The target is a response regulatory domain-containing protein from an unclassified Asticcacaulis, possibly just one domain of it: MTGMEIERSARVLLVEDNRGDAMLTCRAFKRAQRVRHIVVAETGEKGLSILRREDGFDDADRPDIILLDLNLPGIGGHDFLSEVKSDPALRCIPIIVLSSSSARADVVGSYNRHANGYITKPVTIDAYDGIVAKIEDYWFQLMQLPADEAEYH

The starting binder is a nanobody, numbered sequentially along its chain rather than by an antibody scheme: QVQLQESGGGLVQAGGSLRLSCAASGSDFTLDLMGWYRQAPGKQRELVAHSLADGTTDYADSVKGRFTISRDNAKNTVYLQMNSLKPEDTAVYYCNADRLGRNGEVDDYWGQGTQVTVSS

Modelled complex:
């Protein structure tokens, strides 16, 4: 029996330090019309603060999925991934890496740290729309996601 | 409060040109994304072109080679030069802008629209 989350829009946390890439990703989701709630964290530390509801984010809603760039200032993307996936309160949240790197070490390293997917960033704006449409079809239409409340186990 | 004001719409014959302008007021910060959408009667609103603050641009396939977007970051103003206009370009053209806020939320702004009519 599938759960019913029909009333609320899907929520995305985008961890991305490049403002241009962040805006292109947000625009693509806005056009696709299923995700109404995107929060951008420009550092891994801010992403963790949002997820933990700390440092002024006391009222932040939990995301349904995380899109993660590996190249972040401060803590790197792999360290962010490990931090979230080792935390029993957070580890159920799917994390899809969206990174300019297609290097084997980065891909393998992400999956070894329990990433739920790895997508190489496109070089064109049209390709951003295509990737976002696939994320929406797979994660928000086909897949069953964890409940958003305080239930993280 | 950011407000967007379009100007430059009007009636033009096919093959002609128009230049749209959109000025943002009510903010002393740079808008991260500015651009143009259009909506013809009975159709969904569609992207025409956008420009990131760093100068990166993109265009809908239907306008590539005919339209040119540009922006003046100091004035928070975006322009759309429309050449070789076709009757299919007839629509209300809306200015749109986005900004990444400090709390991580994306602020989205829209103008009131300006009519472009291309007669055959």
């Amino acid at each position: 029996m599938t759960g019913m989350e029909i009333e609320r829009s899907a929520r995305v946390l985008l961890v991305e330090d490049n403002r241009g890439d962040a805006m292109l990703t947000c625009r693509a989701f806005k056009r696709a019309q299923r995700v109404r709630h995107i929060v951008v964290a420009e550092t891994g530390e801010k992403g963790l603060s949002i997820l933990r509801r700390e440092d002024g984010f006391d009222d932040a809603d939990r995301p349904d999925i995380i899109l993660l760039d590996l190249n972040l200032p401060g803590i790197g993307g792999h360290d962010f991934l490990s931090e979230v996936k080792s935390d029993p309160a957070l580890r159920c949240i799917p994390i899809i890496v969206l990174s300019s790197s297609s290097a084997r070490a980065d891909v393998v390293g992400s999956y070894n740290r329990h990433a739920n997917g790895y997508i190489t960033k496109p070089v064109t704006i049209d390709a951003y729309d295509g990737i976002v449409a696939k994320i929406e079809d797979y994660w928000f239409q086909l897949m069953q996601l964890p409940a958003d409340e305080a239930e993280y186990h | 409060q950011v407000q967007l004001q379009e100007s430059g719409g009007g009636l033009v014959q096919a093959g002609g040109s128009l230049r749209l302008s959109c000025a943002a007021s009510g903010s002393d910060f740079t808008l991260d994304l500015m651009g143009w959408y259009r909506q013809a009667p009975g159709k969904q609103r569609e992207l025409v072109a956008h420009s990131l603050a760093d100068g990166t641009t993109d265009y809908a396939d239907s306008v590539k080679g005919r339209f040119t977007i540009s922006r003046d970051n100091a004035k928070n103003t975006v322009y759309l030069q429309m050449n070789s206009l076709k009757p299919e370009d007839t629509a209300v053209y809306y200015c749109n802008a986005d900004r990444l806020g400090r709390n991580g939320e994306v602020d989205d702004y829209w103008g009131q629209g300006t009519q472009v009519t291309v007669s055959s």

The site centers on a target helix running from Arg19 through Met23, Leu24, Cys26 and Arg27 to Lys30, so it mixes hydrophobic surface with positive charge. A strand bearing Val40 and a patch around Ile125 and Asp126 flank it. All structures and binding effects here are predicted by computer, not measured in a laboratory. Each candidate is made from the best design so far, called the parent, and compared with it.

What does glutamine in place of Asp32 do? This CDR1 aspartate forms a salt bridge with the target's Arg19 and rests against its Met23. Predicted binding is weaker, and the aspartate stays. Glutamine keeps the Met23 contact, but a neutral amide cannot form a salt bridge, which probably explains the loss.

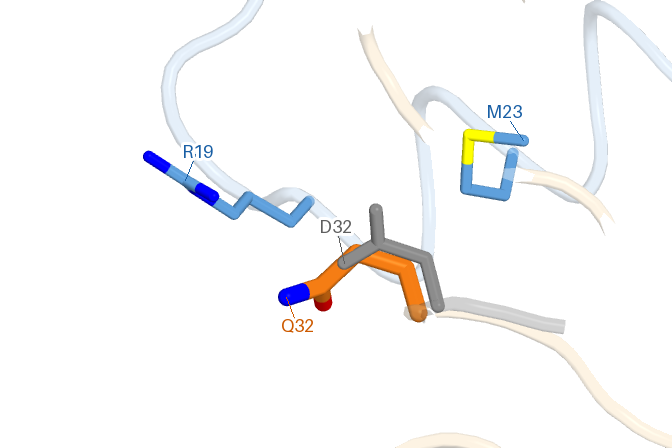
Glutamine in place of Asp32 beside the target's Arg19 and Met23, with the old side chain gray, the new one orange and target residues blue. Throughout, dashed lines are the polar contacts of just the one model drawn; the text follows the consensus of the predictions, so the two can differ.

How does lysine in place of Leu100 fare? In CDR3, the leucine lies against the target's Arg19, Val40 and Glu42, with a backbone hydrogen bond to Arg19. The candidate comes out far behind in the prediction and is dropped. It yields no reliable bound structure to inspect. Plausibly, a positive charge is unwelcome so near the target's Arg19, and lysine packs less well than a branched hydrocarbon.

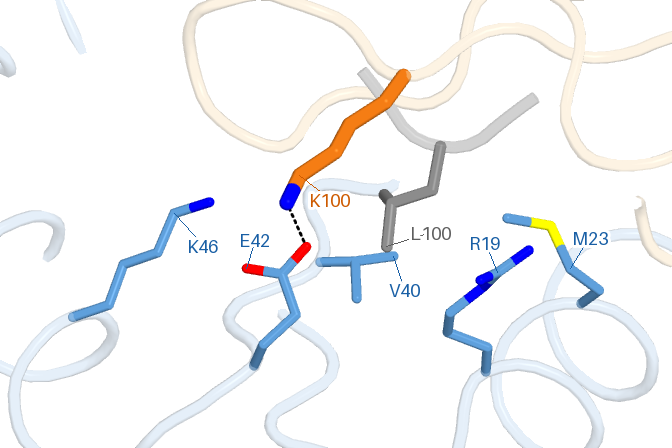
Lysine in place of Leu100, with the target's Arg19, Met23, Val40, Glu42 and Lys46.

What about glutamate in place of Leu52? This CDR2 leucine covers Gly20 and Leu24 on the target helix. The candidate is much less likely to bind, by the model, and is discarded. Again the model cannot place the binder with confidence. A carboxylate pressed against that nonpolar surface would shed water without gaining a partner, a likely cause.

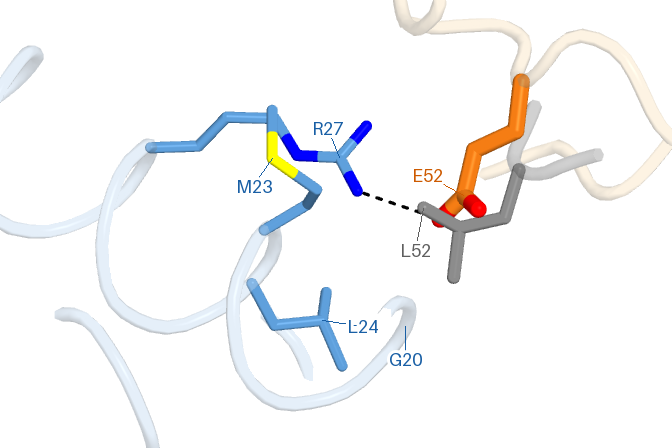
Glutamate in place of Leu52, with the target's Gly20, Met23, Leu24 and Arg27.

What happens with histidine in place of Arg99? The CDR3 arginine has no consistent contact with the target. The replacement is expected to enhance affinity, and this candidate becomes the parent. Histidine just brushes the target's Arg19, while the binder's Glu105 gains a hydrogen bond to the target's His37. Removing a positive charge near a positive helix may matter more than the faint new contact.

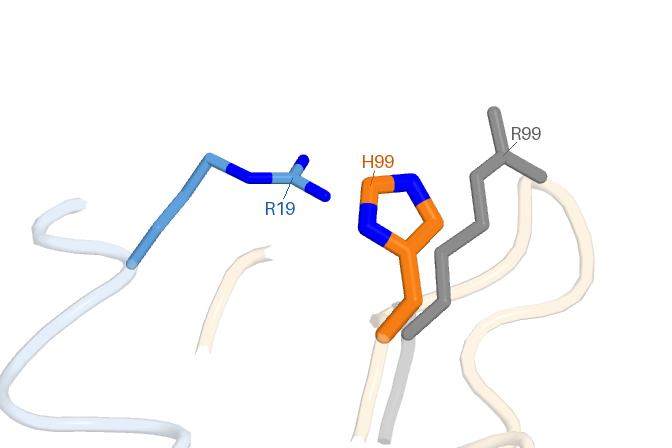
Histidine in place of Arg99, with the target's Arg19.

What comes of combining aspartate in place of His50, aspartate in place of Asn96 and valine in place of Asn103? His50, in CDR2, leans on the target's Ile125. In CDR3, Asn96 hydrogen-bonds to the target's Arg27, and Asn103 grazes its Val39. Together the replacements are predicted to destabilize the complex, and none is kept. Asp50 and Asp96 form salt bridges with the target's Arg27 and Lys30 respectively, and Val103 makes only glancing contacts. The old contacts of His50 and Asn96 go, as does the hydrogen bond from the binder's Glu105. No single replacement can be blamed, but two new salt bridges do not guarantee a gain.

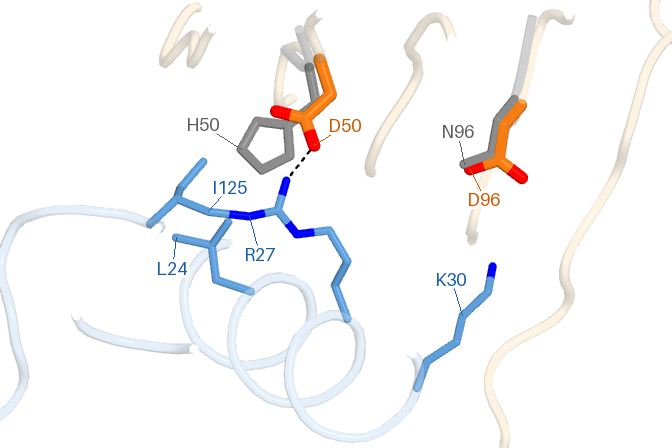
Aspartates in place of His50 and Asn96, with the target's Leu24, Arg27, Lys30 and Ile125.

Does glutamate in place of Asp108 make a difference? This CDR3 aspartate pairs with the target's Lys30. Predicted binding is essentially unchanged, so the parent stands. Glutamate preserves that salt bridge, although the binder loses Asp98's bridge to the same lysine and Glu105's hydrogen bond. Either acid seems adequate here.

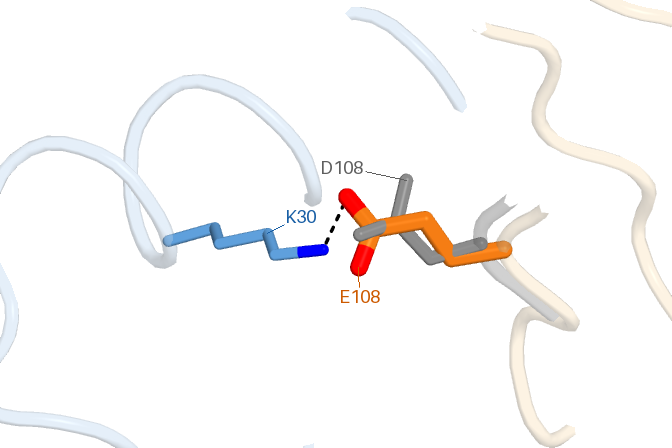
Glutamate in place of Asp108, with the target's Lys30.

How does phenylalanine in place of Asp32 compare? The aspartate still pairs with the target's Arg19 and touches its Met23. The candidate falls behind in the prediction and is set aside. The ring finds no lasting contact, and the binder shifts: its Leu100 leaves the target's Val40 and Glu42 for Ala22 and Cys26, and its Asp98 loses the bridge to the target's Lys30. As with glutamine, the missing charge is a likely cause, perhaps compounded by bulk.

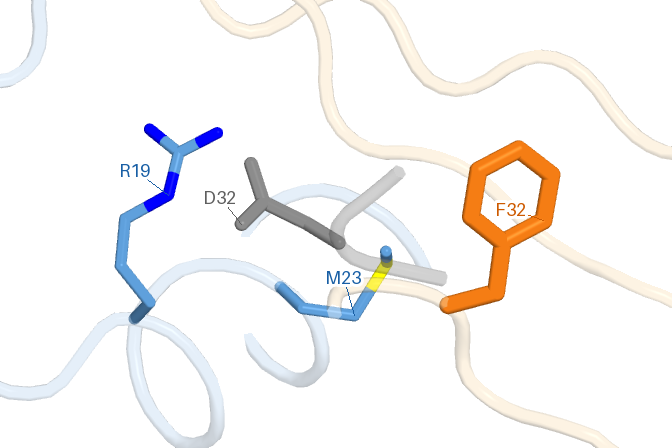
Phenylalanine in place of Asp32, with the target's Arg19 and Met23.

What follows from asparagine in place of Leu52? The leucine sits on the target's Gly20 and Leu24. This replacement is expected to reduce affinity and is not retained. Asparagine only skims those two residues. Taken with the larger penalty for glutamate, this suggests that the spot needs hydrophobic packing and tolerates a charge even less than a neutral polar group.

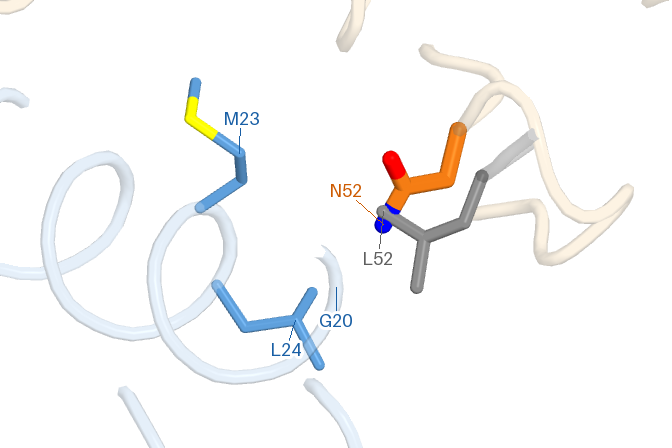
Asparagine in place of Leu52, with the target's Gly20, Met23 and Leu24.

What about isoleucine in place of Leu100? The leucine contacts the target's Arg19, Val40 and Glu42. The candidate comes out about level in the prediction, and leucine remains. Isoleucine keeps the backbone hydrogen bond to Arg19 and nestles against the target's Met23 and Val40, while other contacts come and go. Given the lysine result, hydrophobic character appears to count for more than exact shape.

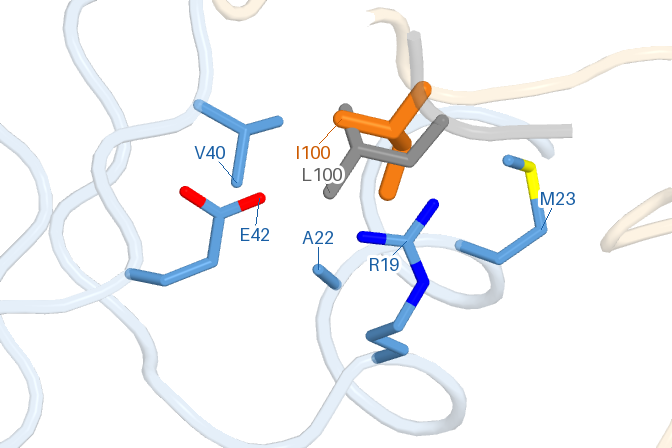
Isoleucine in place of Leu100, with the target's Arg19, Ala22, Met23, Val40 and Glu42.

What is the effect of valine in place of Tyr59? The tyrosine, at the end of CDR2, makes no regular contact with the target. Predicted binding is stronger, and the valine is carried forward. It only just reaches the target's Ile125, but the binder's Leu33 and His50 now pack against the target's Leu24, and the binder's Leu47 against the target's Arg27. The benefit is probably indirect, with the smaller side chain letting its neighbors settle onto the helix.

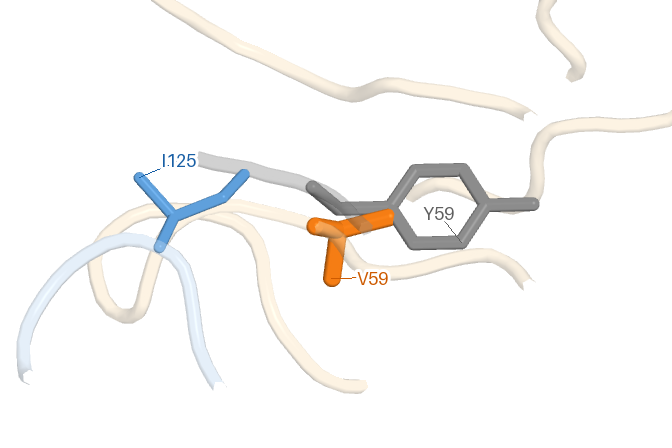
Valine in place of Tyr59, with the target's Ile125.

How do serine in place of Asp54, glutamate in place of Asp98 and glutamate in place of Asp108 work together? Asp54, in CDR2, has no stable contact. In CDR3, Asp98 now lightly touches the target's Met23, Arg27 and Lys30, while Asp108 forms a salt bridge with Lys30. The combination is predicted to stabilize the complex, and all three replacements enter the parent.

The binder sits differently afterward. Its Glu98 lies along the target's Arg27 and forms a salt bridge with it, its Glu108 barely reaches the target's Lys30, and its Ser54 stays out of contact. The binder's Leu33 trades the target's Leu24 for Ile125, and its Leu47 loses contact with the helix. Its Asp58 hydrogen-bonds to the backbone of the target's Asp126, despite their like charges. The longer reach of Glu98 is an appealing explanation, but it is never tested alone, so the credit belongs to the set.

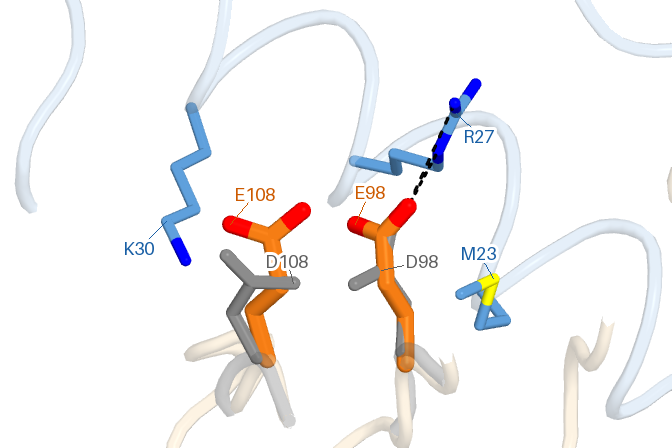
Glutamates in place of Asp98 and Asp108, with the target's Met23, Arg27 and Lys30 and the old binder laid onto the new pose.

What does tyrosine in place of Asp32 bring? In this parent, the aspartate packs against the target's Arg19 and Met23 and keeps its salt bridge to Arg19. Predicted binding is far weaker, and the candidate is discarded. Tyrosine holds no steady contact, and the binder's Leu33 loses the target's Ile125, although its His50 and Thr56 gain contacts. Like phenylalanine, it seems to give up the charge pair for a ring that does not fit.

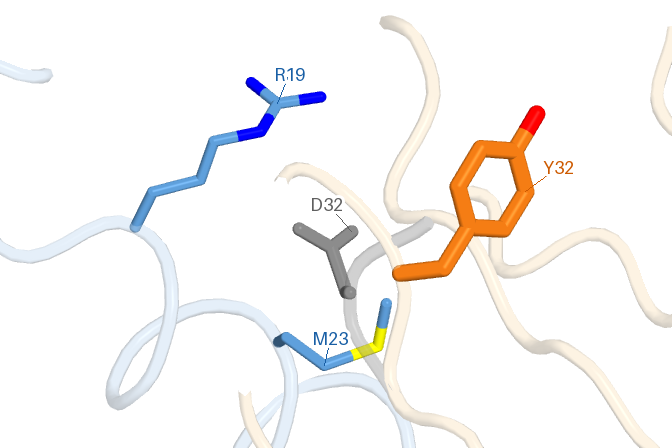
Tyrosine in place of Asp32, with the target's Arg19 and Met23.

How does tyrosine in place of Val106 turn out? The CDR3 valine lies against the target's Cys26 and Arg27, with a backbone hydrogen bond to its Lys30. By the model, the candidate is less likely to bind, so valine stays. Tyrosine spreads over the target's Met23, Arg27 and Lys30 but loses both the Cys26 contact and the hydrogen bond. A compact side chain probably lets the loop lie closer to the helix.

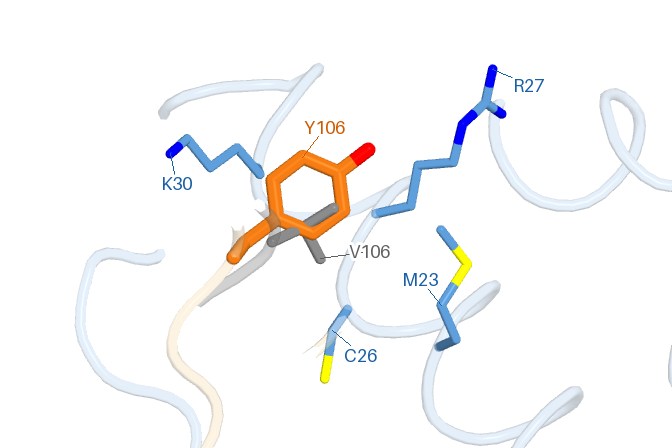
Tyrosine in place of Val106, with the target's Met23, Cys26, Arg27 and Lys30.

What happens with isoleucine in place of Ser51? This CDR2 serine is in marginal contact with the target's Ile125. Expected affinity hardly moves, and the parent is unchanged. Isoleucine makes no consistent target contact, so its extra hydrophobic surface apparently goes unused.

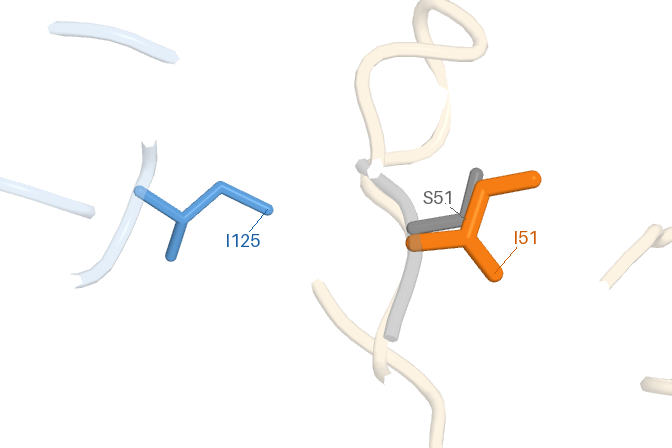
Isoleucine in place of Ser51, with the target's Ile125.

What results from aspartate in place of Leu33? The CDR1 leucine packs against the target's Met23, Arg27 and Ile125. The replacement is predicted to destabilize the complex severely and is not kept. Aspartate gains a salt bridge with Arg27, but the leucine's packing disappears, and the binder's His50, Leu52 and Asp58 lose contacts with the target's Ile125, Leu24 and Thr124 respectively. The leucine seems to anchor a hydrophobic cluster that one charge pair cannot replace.

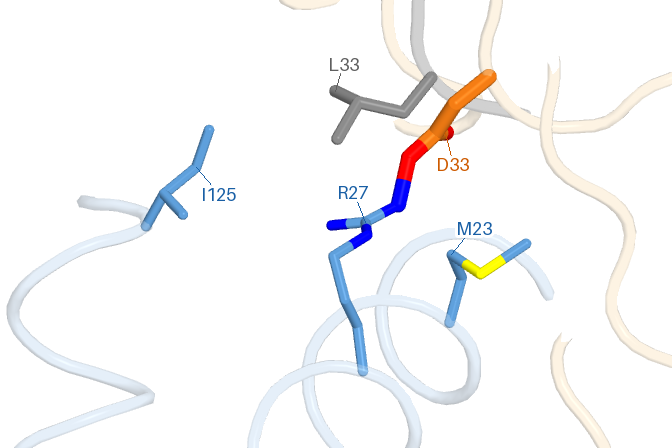
Aspartate in place of Leu33, with the target's Met23, Arg27 and Ile125.

What does alanine in place of Asp32 do? The aspartate touches the target's Met23 and pairs with its Arg19. The candidate comes out behind in the prediction, and aspartate is retained. Alanine keeps the Met23 contact, but the salt bridge goes, along with a hydrogen bond from the binder's His99 to the target's Arg19. Small, polar and aromatic replacements have all fallen short here, which points to the missing negative charge as their shared weakness.

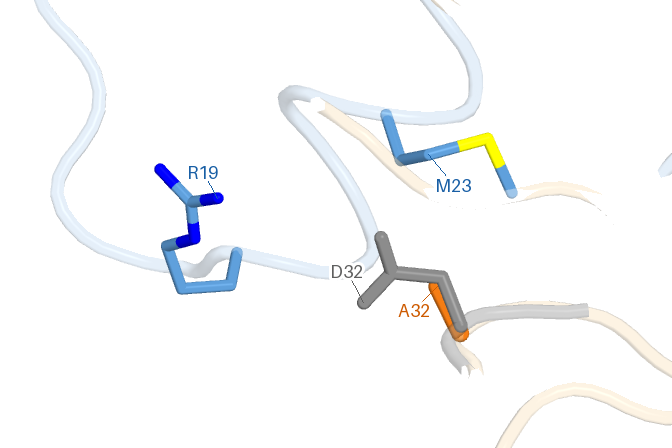
Alanine in place of Asp32, with the target's Arg19 and Met23.

The best design overall carries Ser54, Val59, Glu98, His99 and Glu108. It comes out far ahead of the starting nanobody in the prediction, and its interface is modelled with confidence: QVQLQESGGGLVQAGGSLRLSCAASGSDFTLDLMGWYRQAPGKQRELVAHSLASGTTDVADSVKGRFTISRDNAKNTVYLQMNSLKPEDTAVYYCNAEHLGRNGEVDEYWGQGTQVTVSS

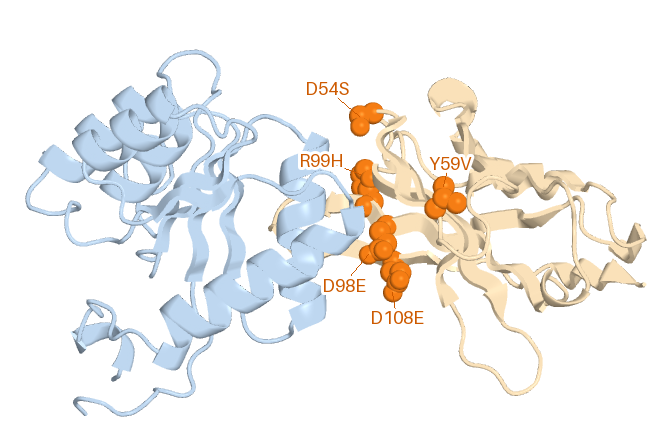
The whole final complex, with the target pale blue, the binder pale orange and side chains that differ from the start as orange spheres.

For this target, the predictions favor hydrophobic packing on the helix and Ile125, with acidic side chains reaching the arginines. On the binder, Leu33 covers the target's Met23, Arg27 and Ile125, and Leu52 covers Leu24 and Ile125. Binder position 100 suits leucine or isoleucine, and position 106 favors compact valine over tyrosine against the target's Cys26 and Arg27. The binder's His50 and Asp58 help hold the Ile125 patch, and valine is favored over tyrosine at its position 59.

The target's Arg19 is best met by the binder's Asp32, supported by His99 and the backbone of Leu100. The target's Arg27 pairs with the binder's Glu98, though that replacement's own contribution is unproven. The predictions argue against charges at binder positions 33, 52 and 100, a polar amide at 52, and any loss of the acid at 32, especially to tyrosine. They also disfavor trading established packing for a new salt bridge, however inviting the positive helix looks.